Antibody Fv variants against the regulatory protein RecX

Target, RecX from Enterobacterales: MTYQELYQYAIFMLSRRDYGAVELQRRLARRIRESDREKETTTEEEHLANVMTQLLESQYLDDNRTVHSFFRSYLNKSYGPLRIRQELRAKGFPSEIIDNVLEETEVDWAELCKEVKEKKFGTQKPKDYKEKAKQIRYLQYRGFTSEYMSALF

Starting Fv: VH: QVQLVQSGAEVKKPGASVKVSCKASGYTSDLYFIHWVRQAPGQGLEWMGRIVMFLGRAKYAPRLQDRVTMTRDTSTSTVYMELSSLRSEDTAVYYCARKNRPEGRNQPWGFYWGQGTTVTVSS VL: DVVMTQSPLSLPVTLGQPASISCKSSQSLLSRNGNNRLNWFQQRPGQSPRRLIYRASNRDSGVPDRFSGSGSGTDFTLKISRVEAEDVGVYYCMQDRSFIYTFGQGTRLEIK

Here is the predicted structure of the unmutated complex.
């Protein structure tokens, strides 16, 4: 693929949704491998690097901006902070950027945890220890830690 | 350019309620938090509470929680603060302030204030 | 609630001289990530407040470098290296370590 073809493909991808820098670079690298029948890998690696540089310089890519779109999306799924951290890390966002969004947000995770529990299981406390354990496992799976559950049980 | 524009001044009698609006214009994201802060004449700043725009959930100062309600309308990017059972000591300038995600590369989370709304409570 | 105590409450300063304002909190403002959750605001006469300093020591956008913040845990200081006429106003510290924000009482800076 030429520089221009790869750049146009990247712009097409970005027109459809947001990407972190690492995620987009992985997608572009995969596109190169899938489309290349005569491998000129040094030249295509140079094109990829130049495309990534251009996208960063033009601010089409900016992890400090894009992380917030993913954070909002995971929060709309009512994920707790531990699950959101895991999902953002899997997208390749740097730890410093993830830490900053989680520290600066004013989301009350205990309040959100209560809402998630009540929607799934209702407002009453669990009837026995088996039901309590089931509800705790569900909330932990959603990314809430025990400190956010203290008033629920 | 992002602006916070508050509703106009109000004069109320003791026991009434007041509802102050705060509109965020020129902003494209709902990942922000609106705080309300009041200042009685010649006095310092008192935090009243905060609302999370995309969740619609509020947290209030304990001294005011029985009298204050904060709501939002995401379609108009507007937040409302309602204070009930007004007393003369509620006479103050009421500010909204917005905490929002960074607007540019290598910038901090923003914290911007509205122009203030004067509420006068007198018999 | 976290109680924020400022001193002095009134600070007359000669133009061109340094100024220093203290803020003490009743609880540590240090977050799990090692950030001191302390902010400084300036309110000029007849104006809304504006943020000067966040996370104890970082200047906000457009804030002159004559303003600096320092401190950790429970003890914080705002310094102005050379006071200018435009610095007249009231200065507030504020903690955002808890969900319930609290302000100091304010320090009125005046030119003598």
């Amino acid at each position: 693929m030429t520089y221009q073809e790869l750049y146009q493909y990247a712009i097409f991808m970005l027109s459809r949704r947001d990407y972190g820098a690492v995620e987009l670079q992985r997608r572009l690298a995969r596109r190169i491998r899938e489309s290349d029948r005569e491998k000129e890998t040094t030249t295509e690696e140079e094109h990829l690097a130049n495309v990534m540089t251009q996208l960063l310089e033009s601010q089409y890519l900016d992890d400090n901006r894009t992380v917030h779109s993913f954070f909002r999306s995971y929060l709309n799924k009512s994920y707790g902070p531990l699950r959101i951290r895991q999902e953002l890390r899997a997208k390749g966002f740097p730890s410093e950027i993830i830490d900053n969004v989680l520290e600066e947000t004013e989301v009350d995770w205990a309040e959100l945890c209560k809402e998630v529990k009540e929607k799934k299981f209702g407002t009453q406390k669990p009837k026995d220890y088996k039901e309590k354990a089931k509800q705790i496992r569900y909330l932990q799976y959603r990314g809430f830690t025990s400190e956010y559950m203290s008033a629920l049980f | 350019q992002v602006q916070l524009v508050q509703s106009g001044a109000e004069v109320k009698k003791p026991g009434a309620s007041v509802k102050v609006s705060c509109k965020a214009s020129g902003y494209t994201s709902d990942l922000y938090f609106i705080h309300w802060v009041r200042q009685a004449p010649g006095q310092g700043l008192e935090w009243m509470g905060r609302i999370v725009m995309f969740l619609g959930r509020a947290k209030y100062a304990p001294r005011l929680q029985d009298r204050v309600t904060m709501t939002r309308d995401t379609s108009t990017s507007t937040v409302y603060m309602e204070l009930s059972s007004l007393r003369s000591e509620d006479t103050a300038v009421y500010y909204c302030a917005r905490k929002n995600r960074p607007e540019g590369r290598n910038q901090p989370w923003g914290f911007y204030w509205g122009q203030g709304t004067t509420v006068t409570v007198s018999s | 609630d976290v109680v924020m105590t400022q001193s002095p409450l009134s600070l007359p300063v000669t133009l061109g001289q340094p100024a220093s304002i203290s803020c003490k909190s009743s609880q540590s403002l240090l977050s799990r990530n090692g950030n001191n959750r302390l902010n400084w605001f300036q309110q000029r006469p007849g104006q809304s407040p504006r943020r000067l300093i966040y996370r104890a020591s970082n200047r906000d956008s457009g804030v002159p470098d004559r303003f600096s913040g320092s401190g950790s845990g429970t003890d914080f200081t705002l310094k102005i290296s050379r006071v200018e006429a435009e610095d007249v106003g009231v200065y507030y510290c504020m903690q955002d370590r808890s969900f319930i924000y609290t302000f100091g009482q304010g320090t009125r800076l005046e030119i003598k």

The site centres on an acidic stretch of RecX, where Glu103 and Glu104 lie near the end of a helix and Glu106 and Asp108 follow in a loop. Beside it, another target helix presents His68, Phe71, Arg72 and Leu75. Numbering is sequential along each chain.

All structures and outcomes here come from prediction, and none from measurement. Each design is compared with the parent sequence, meaning the best one so far.

Design 1. With heavy-chain W109F, predicted target binding is diminished. Trp109, in CDR-H3, rests against target His68 and Glu104. The variant cannot be placed reliably, so its contacts are unknown, but the smaller ring may cover this surface less well. Tryptophan stays.

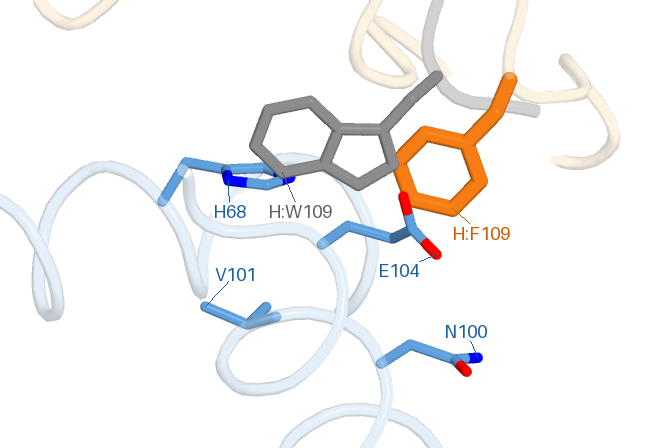
Heavy-chain W109F, with the old side chain in gray, the new one in orange, and target His68, Asn100, Val101 and Glu104 in blue. Dashes in these pictures mark polar contacts in a single prediction; the description keeps to bonds found in a majority of the models.

Design 2. Binding-wise, the heavy-chain L31M variant is predicted to be improved. Leucine and methionine at this CDR-H1 position both lie against target His68 and Phe71, so the contacts alone do not explain the gain. The more flexible methionine may fit the two rings more closely. L31M is carried forward.

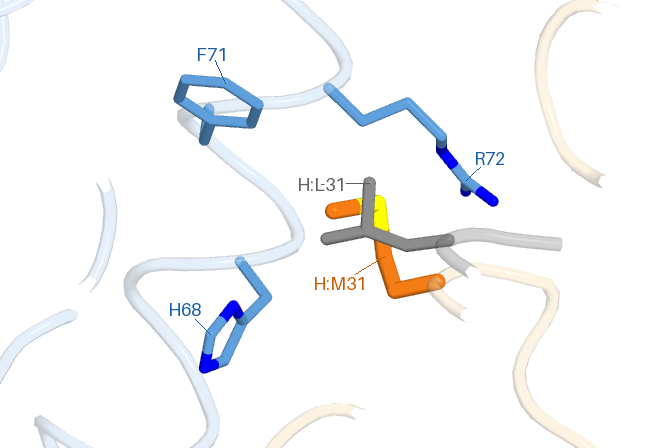
Heavy-chain L31M beside target His68, Phe71 and Arg72.

Design 3. The heavy-chain W109R mutant looks like a large step backward in the predictions. The indole that meets target His68 and Glu104 is gone, and the model gives no trustworthy position for the arginine. Taken with W109F, this suggests that a broad aromatic face matters more here than a positive charge near the glutamate. The edit is dropped.

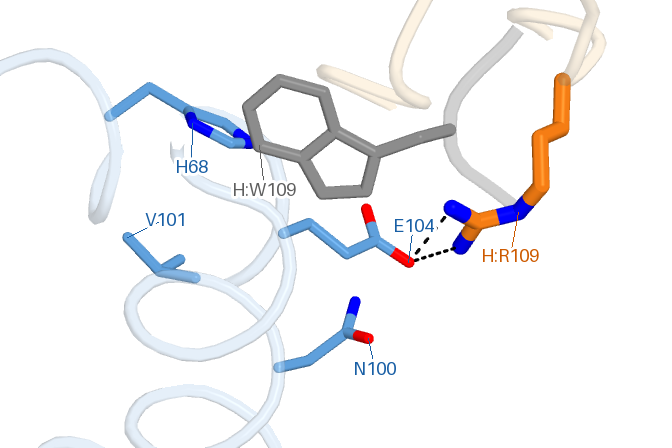
Heavy-chain W109R with target His68, Asn100, Val101 and Glu104.

Design 4. For light-chain R32S, computed affinity is decreased relative to the parent sequence. Arg32, in CDR-L1, forms a salt bridge with target Glu147. The variant's geometry is uncertain, but a short, neutral serine cannot supply that charge pair, which probably accounts for the loss. Arginine is retained.

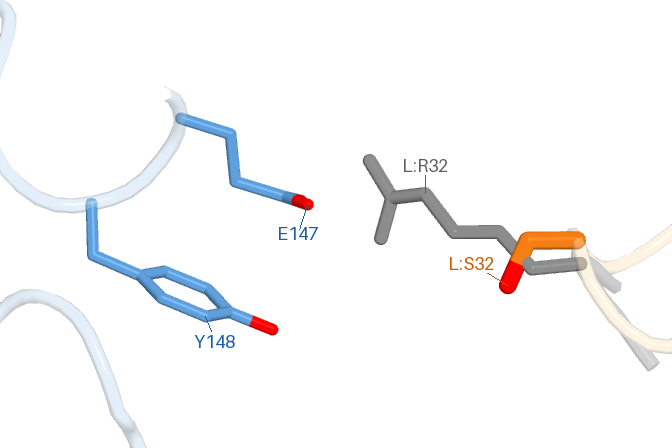
Light-chain R32S near target Glu147 and Tyr148.

Design 5. In the light-chain N33Y variant, the binder's modelled hold on the target is much stronger. Asn33, in CDR-L1, makes a hydrogen bond to target Glu103, whereas tyrosine lies across Asp99, Leu102 and Glu103. Light-chain Arg55 also gains a salt bridge to target Glu103. Covering this helix face with a ring appears to be worth more than the original hydrogen bond. N33Y joins L31M in the parent sequence.

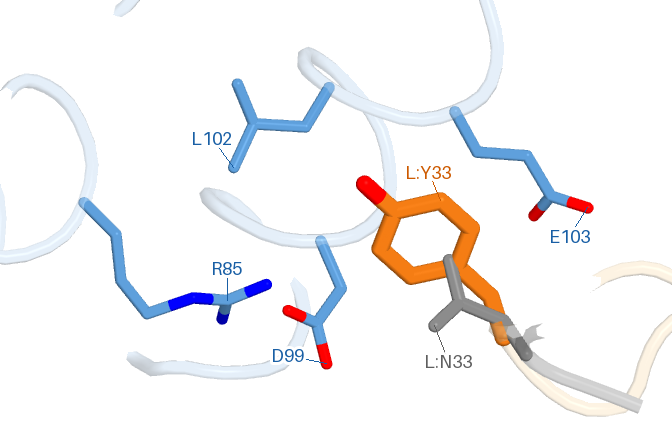
Light-chain N33Y with target Arg85, Asp99, Leu102 and Glu103.

Design 6. Against the target, the light-chain F99N variant is predicted to perform worse than the parent sequence. Phe99, in CDR-L3, sits on target Val107 and Asp108, and asparagine trades that packing for a hydrogen bond to Asp108. Heavy-chain Asp30, Lys59 and Lys99 also lose their packing against target Arg72, Asp108 and Glu104, respectively. The polar contact seems a poor substitute for the ring, and phenylalanine stays.

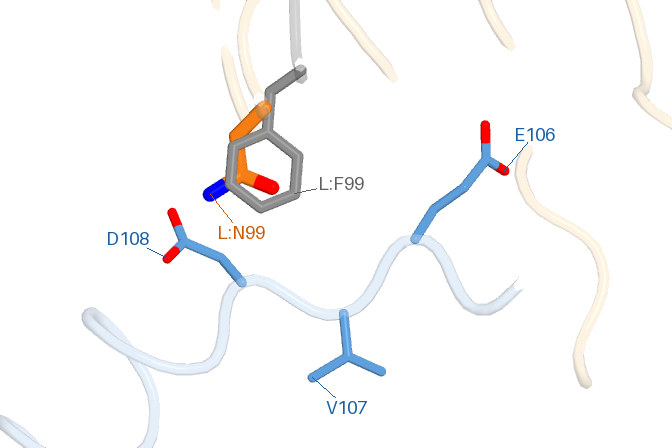
Light-chain F99N beside target Glu106, Val107 and Asp108.

Design 7. With heavy-chain G104E, predicted target binding is sharply diminished. Gly104, in CDR-H3, only grazes target Asp62, and the glutamate finds no lasting partner. Heavy-chain Asp30 and Lys99 lose their packing against target Arg72 and Glu104. The loop may need glycine's backbone freedom, or the acidic surface may repel another carboxylate. The edit is not kept.

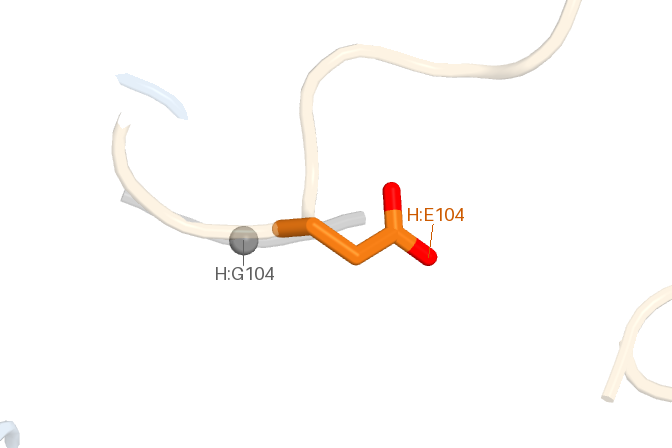
Heavy-chain G104E, with no target residue close enough to be drawn.

Design 8. Binding-wise, heavy-chain W109R, now made alongside L31M and N33Y, is predicted to be severely impaired. The parent's tryptophan still meets target His68 and Glu104, and the arginine variant again cannot be positioned with confidence. The added light-chain packing apparently does not make the indole dispensable, so tryptophan remains.

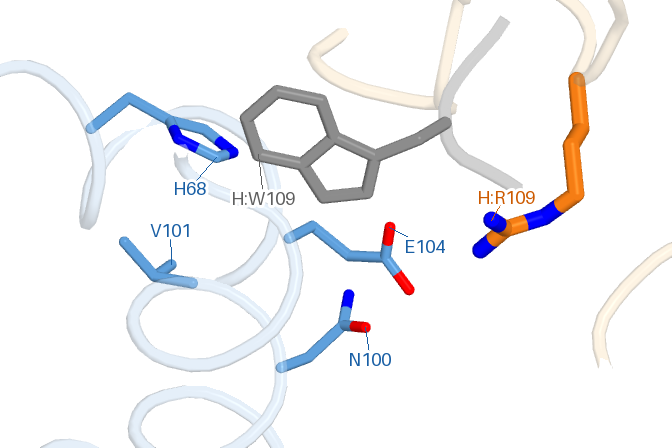
Heavy-chain W109R laid onto the earlier design's pose, with target His68, Asn100, Val101 and Glu104.

Design 9. The light-chain R37K mutant looks like a major setback in the predictions. Like arginine at this CDR-L1 position, lysine lies against target Glu103 and forms salt bridges with Glu103 and Glu104. Elsewhere, light-chain Arg55 loses its bridge to target Glu103, and heavy-chain Phe54 shifts from target Leu75 to Asn76. The local contacts do not explain so large a loss, though arginine's wider guanidinium group may organize this charged cluster better. Arginine is kept.

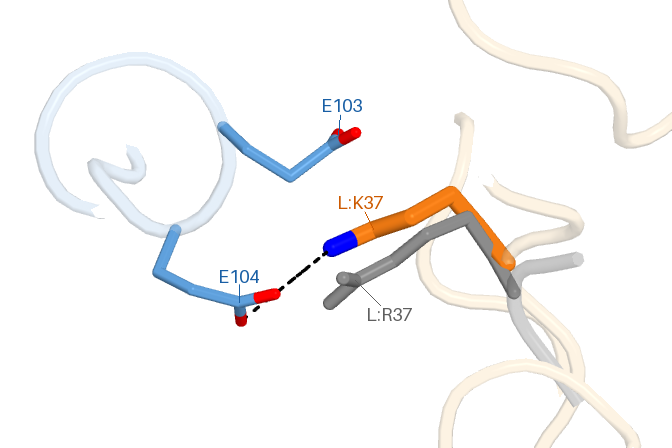
Light-chain R37K with target Glu103 and Glu104.

Design 10. For heavy-chain R50W, computed affinity is lower than that of the parent sequence. Arg50, in CDR-H2, holds target Glu106 through packing, a salt bridge and a hydrogen bond to its backbone. Tryptophan keeps only the packing, and heavy-chain His35 loses its hydrogen bond to the same glutamate. New packing by heavy-chain Arg101 on target Arg65 and by light-chain Tyr101 on target Glu106 seems insufficient to replace these polar bonds. The edit is dropped.

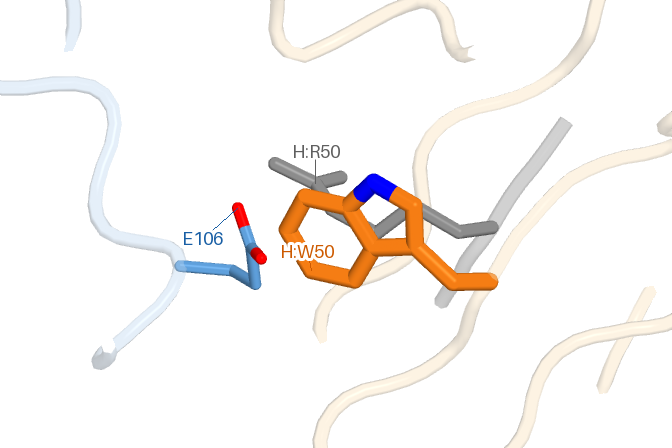
Heavy-chain R50W beside target Glu106.

Design 11. In the light-chain F99Y variant, the modelled hold on the target is weaker. Tyrosine keeps the ring on target Val107 and Asp108 and adds a hydrogen bond to the Val107 backbone, while heavy-chain Arg101 gains one to target His68. However, heavy-chain Lys99 loses its packing and backbone hydrogen bond with target Glu104, and heavy-chain Trp109 leaves target His68. As with F99N, a new polar bond here may come at the expense of heavy-chain contacts. Phenylalanine stays.

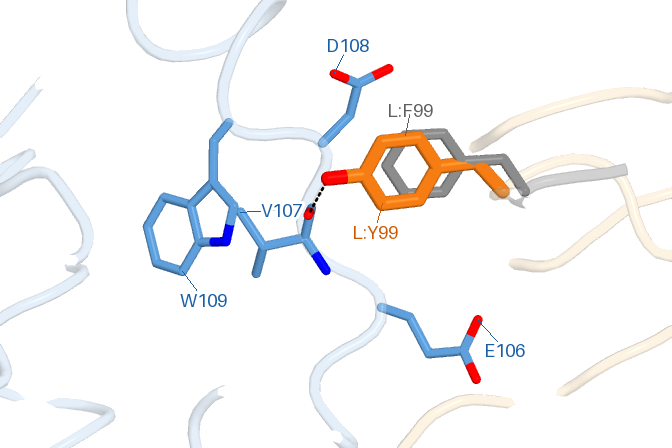
Light-chain F99Y with target Glu106, Val107, Asp108 and Trp109.

Design 12. Against the target, the heavy-chain R50K variant is predicted to perform far worse than the parent sequence. Lysine keeps the packing and salt bridge with target Glu106 but loses the backbone hydrogen bond. Heavy-chain Phe33 and Lys59 lose packing on target Thr105 and Asp108, and heavy-chain Arg57 loses its bridge to target Glu111. Heavy-chain Phe54 and Glu103 newly touch target Asn76 and His68. Both replacements of Arg50 lack the backbone bond, which suggests that it matters, but it is unclear why lysine costs more than tryptophan. Arginine remains.

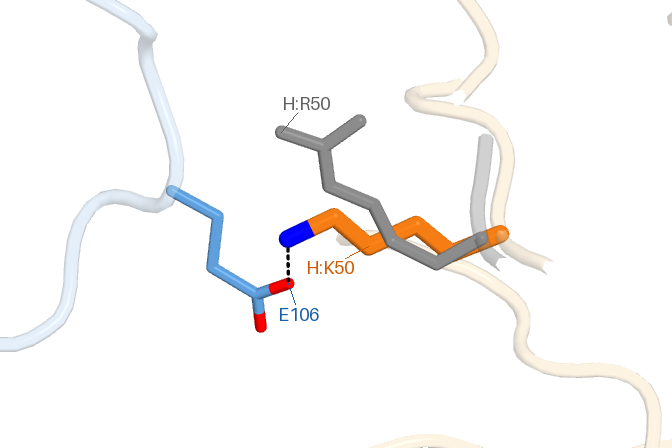
Heavy-chain R50K beside target Glu106.

Design 13. With heavy-chain R101I, predicted target binding is enhanced. Arg101, in CDR-H3, leans on target His68 without forming a salt bridge, whereas isoleucine settles on target Glu104 and Thr105. The backbone of heavy-chain Pro102 now hydrogen-bonds to target His68, and heavy-chain Phe54 reaches target Phe71 and Thr105. In exchange, heavy-chain Asp30 and Met31 lose packing on target Arg72 and Phe71, and heavy-chain His35 loses its bond to target Glu106. A compact hydrophobic residue may let the loop seat better. R101I is carried forward.

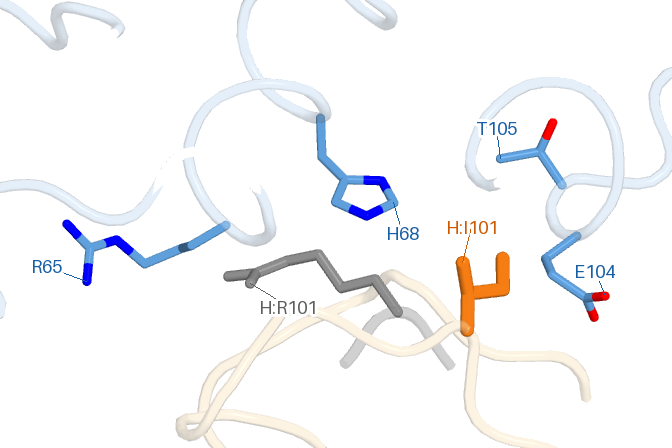
Heavy-chain R101I with target Arg65, His68, Glu104 and Thr105.

Design 14. Binding-wise, the heavy-chain D30L variant is predicted to be essentially unchanged. Asp30, in CDR-H1, forms a salt bridge with target Arg72, while leucine makes no persistent contact. That bridge therefore seems to contribute little. The parent sequence stands.

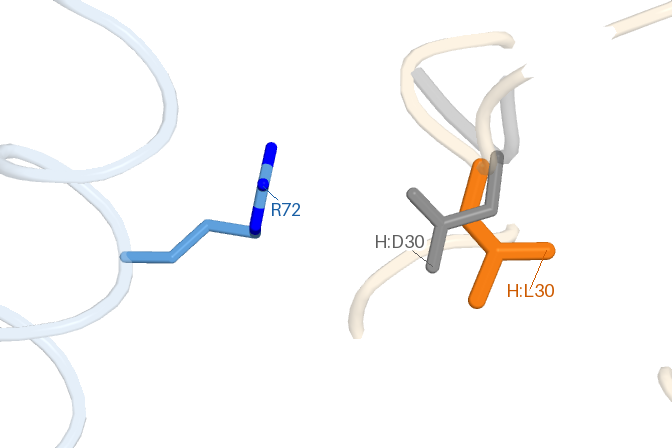
Heavy-chain D30L near target Arg72.

The best design combines heavy-chain L31M/R101I with light-chain N33Y. Its interface is modelled with confidence, and its predicted binding is far better than that of the starting Fv.

Final Fv: VH: QVQLVQSGAEVKKPGASVKVSCKASGYTSDMYFIHWVRQAPGQGLEWMGRIVMFLGRAKYAPRLQDRVTMTRDTSTSTVYMELSSLRSEDTAVYYCARKNIPEGRNQPWGFYWGQGTTVTVSS VL: DVVMTQSPLSLPVTLGQPASISCKSSQSLLSRYGNNRLNWFQQRPGQSPRRLIYRASNRDSGVPDRFSGSGSGTDFTLKISRVEAEDVGVYYCMQDRSFIYTFGQGTRLEIK

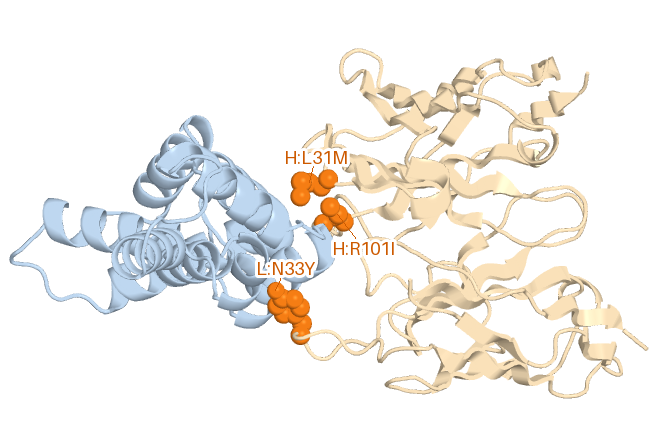
The final complex, with the target in pale blue, the binder in pale orange and the side chains that differ from the start as orange spheres.

For this target, the predictions favor arginines facing the acidic residues: light-chain Arg37 at target Glu103 and Glu104, heavy-chain Arg50 at target Glu106, and light-chain Arg32 at target Glu147. Around these they favor aromatic packing, with light-chain Tyr33 on the helix at target Leu102, light-chain Phe99 on the loop at target Val107, and heavy-chain Trp109 on target Glu104. Heavy-chain Met31 and Ile101 supply the preferred nonaromatic packing, while heavy-chain position 30 tolerates losing its charge. The predictions disfavor lysine in place of light-chain Arg37 or heavy-chain Arg50, polar groups at light-chain 99, a smaller ring or a positive charge at heavy-chain 109, and glutamate in place of heavy-chain Gly104.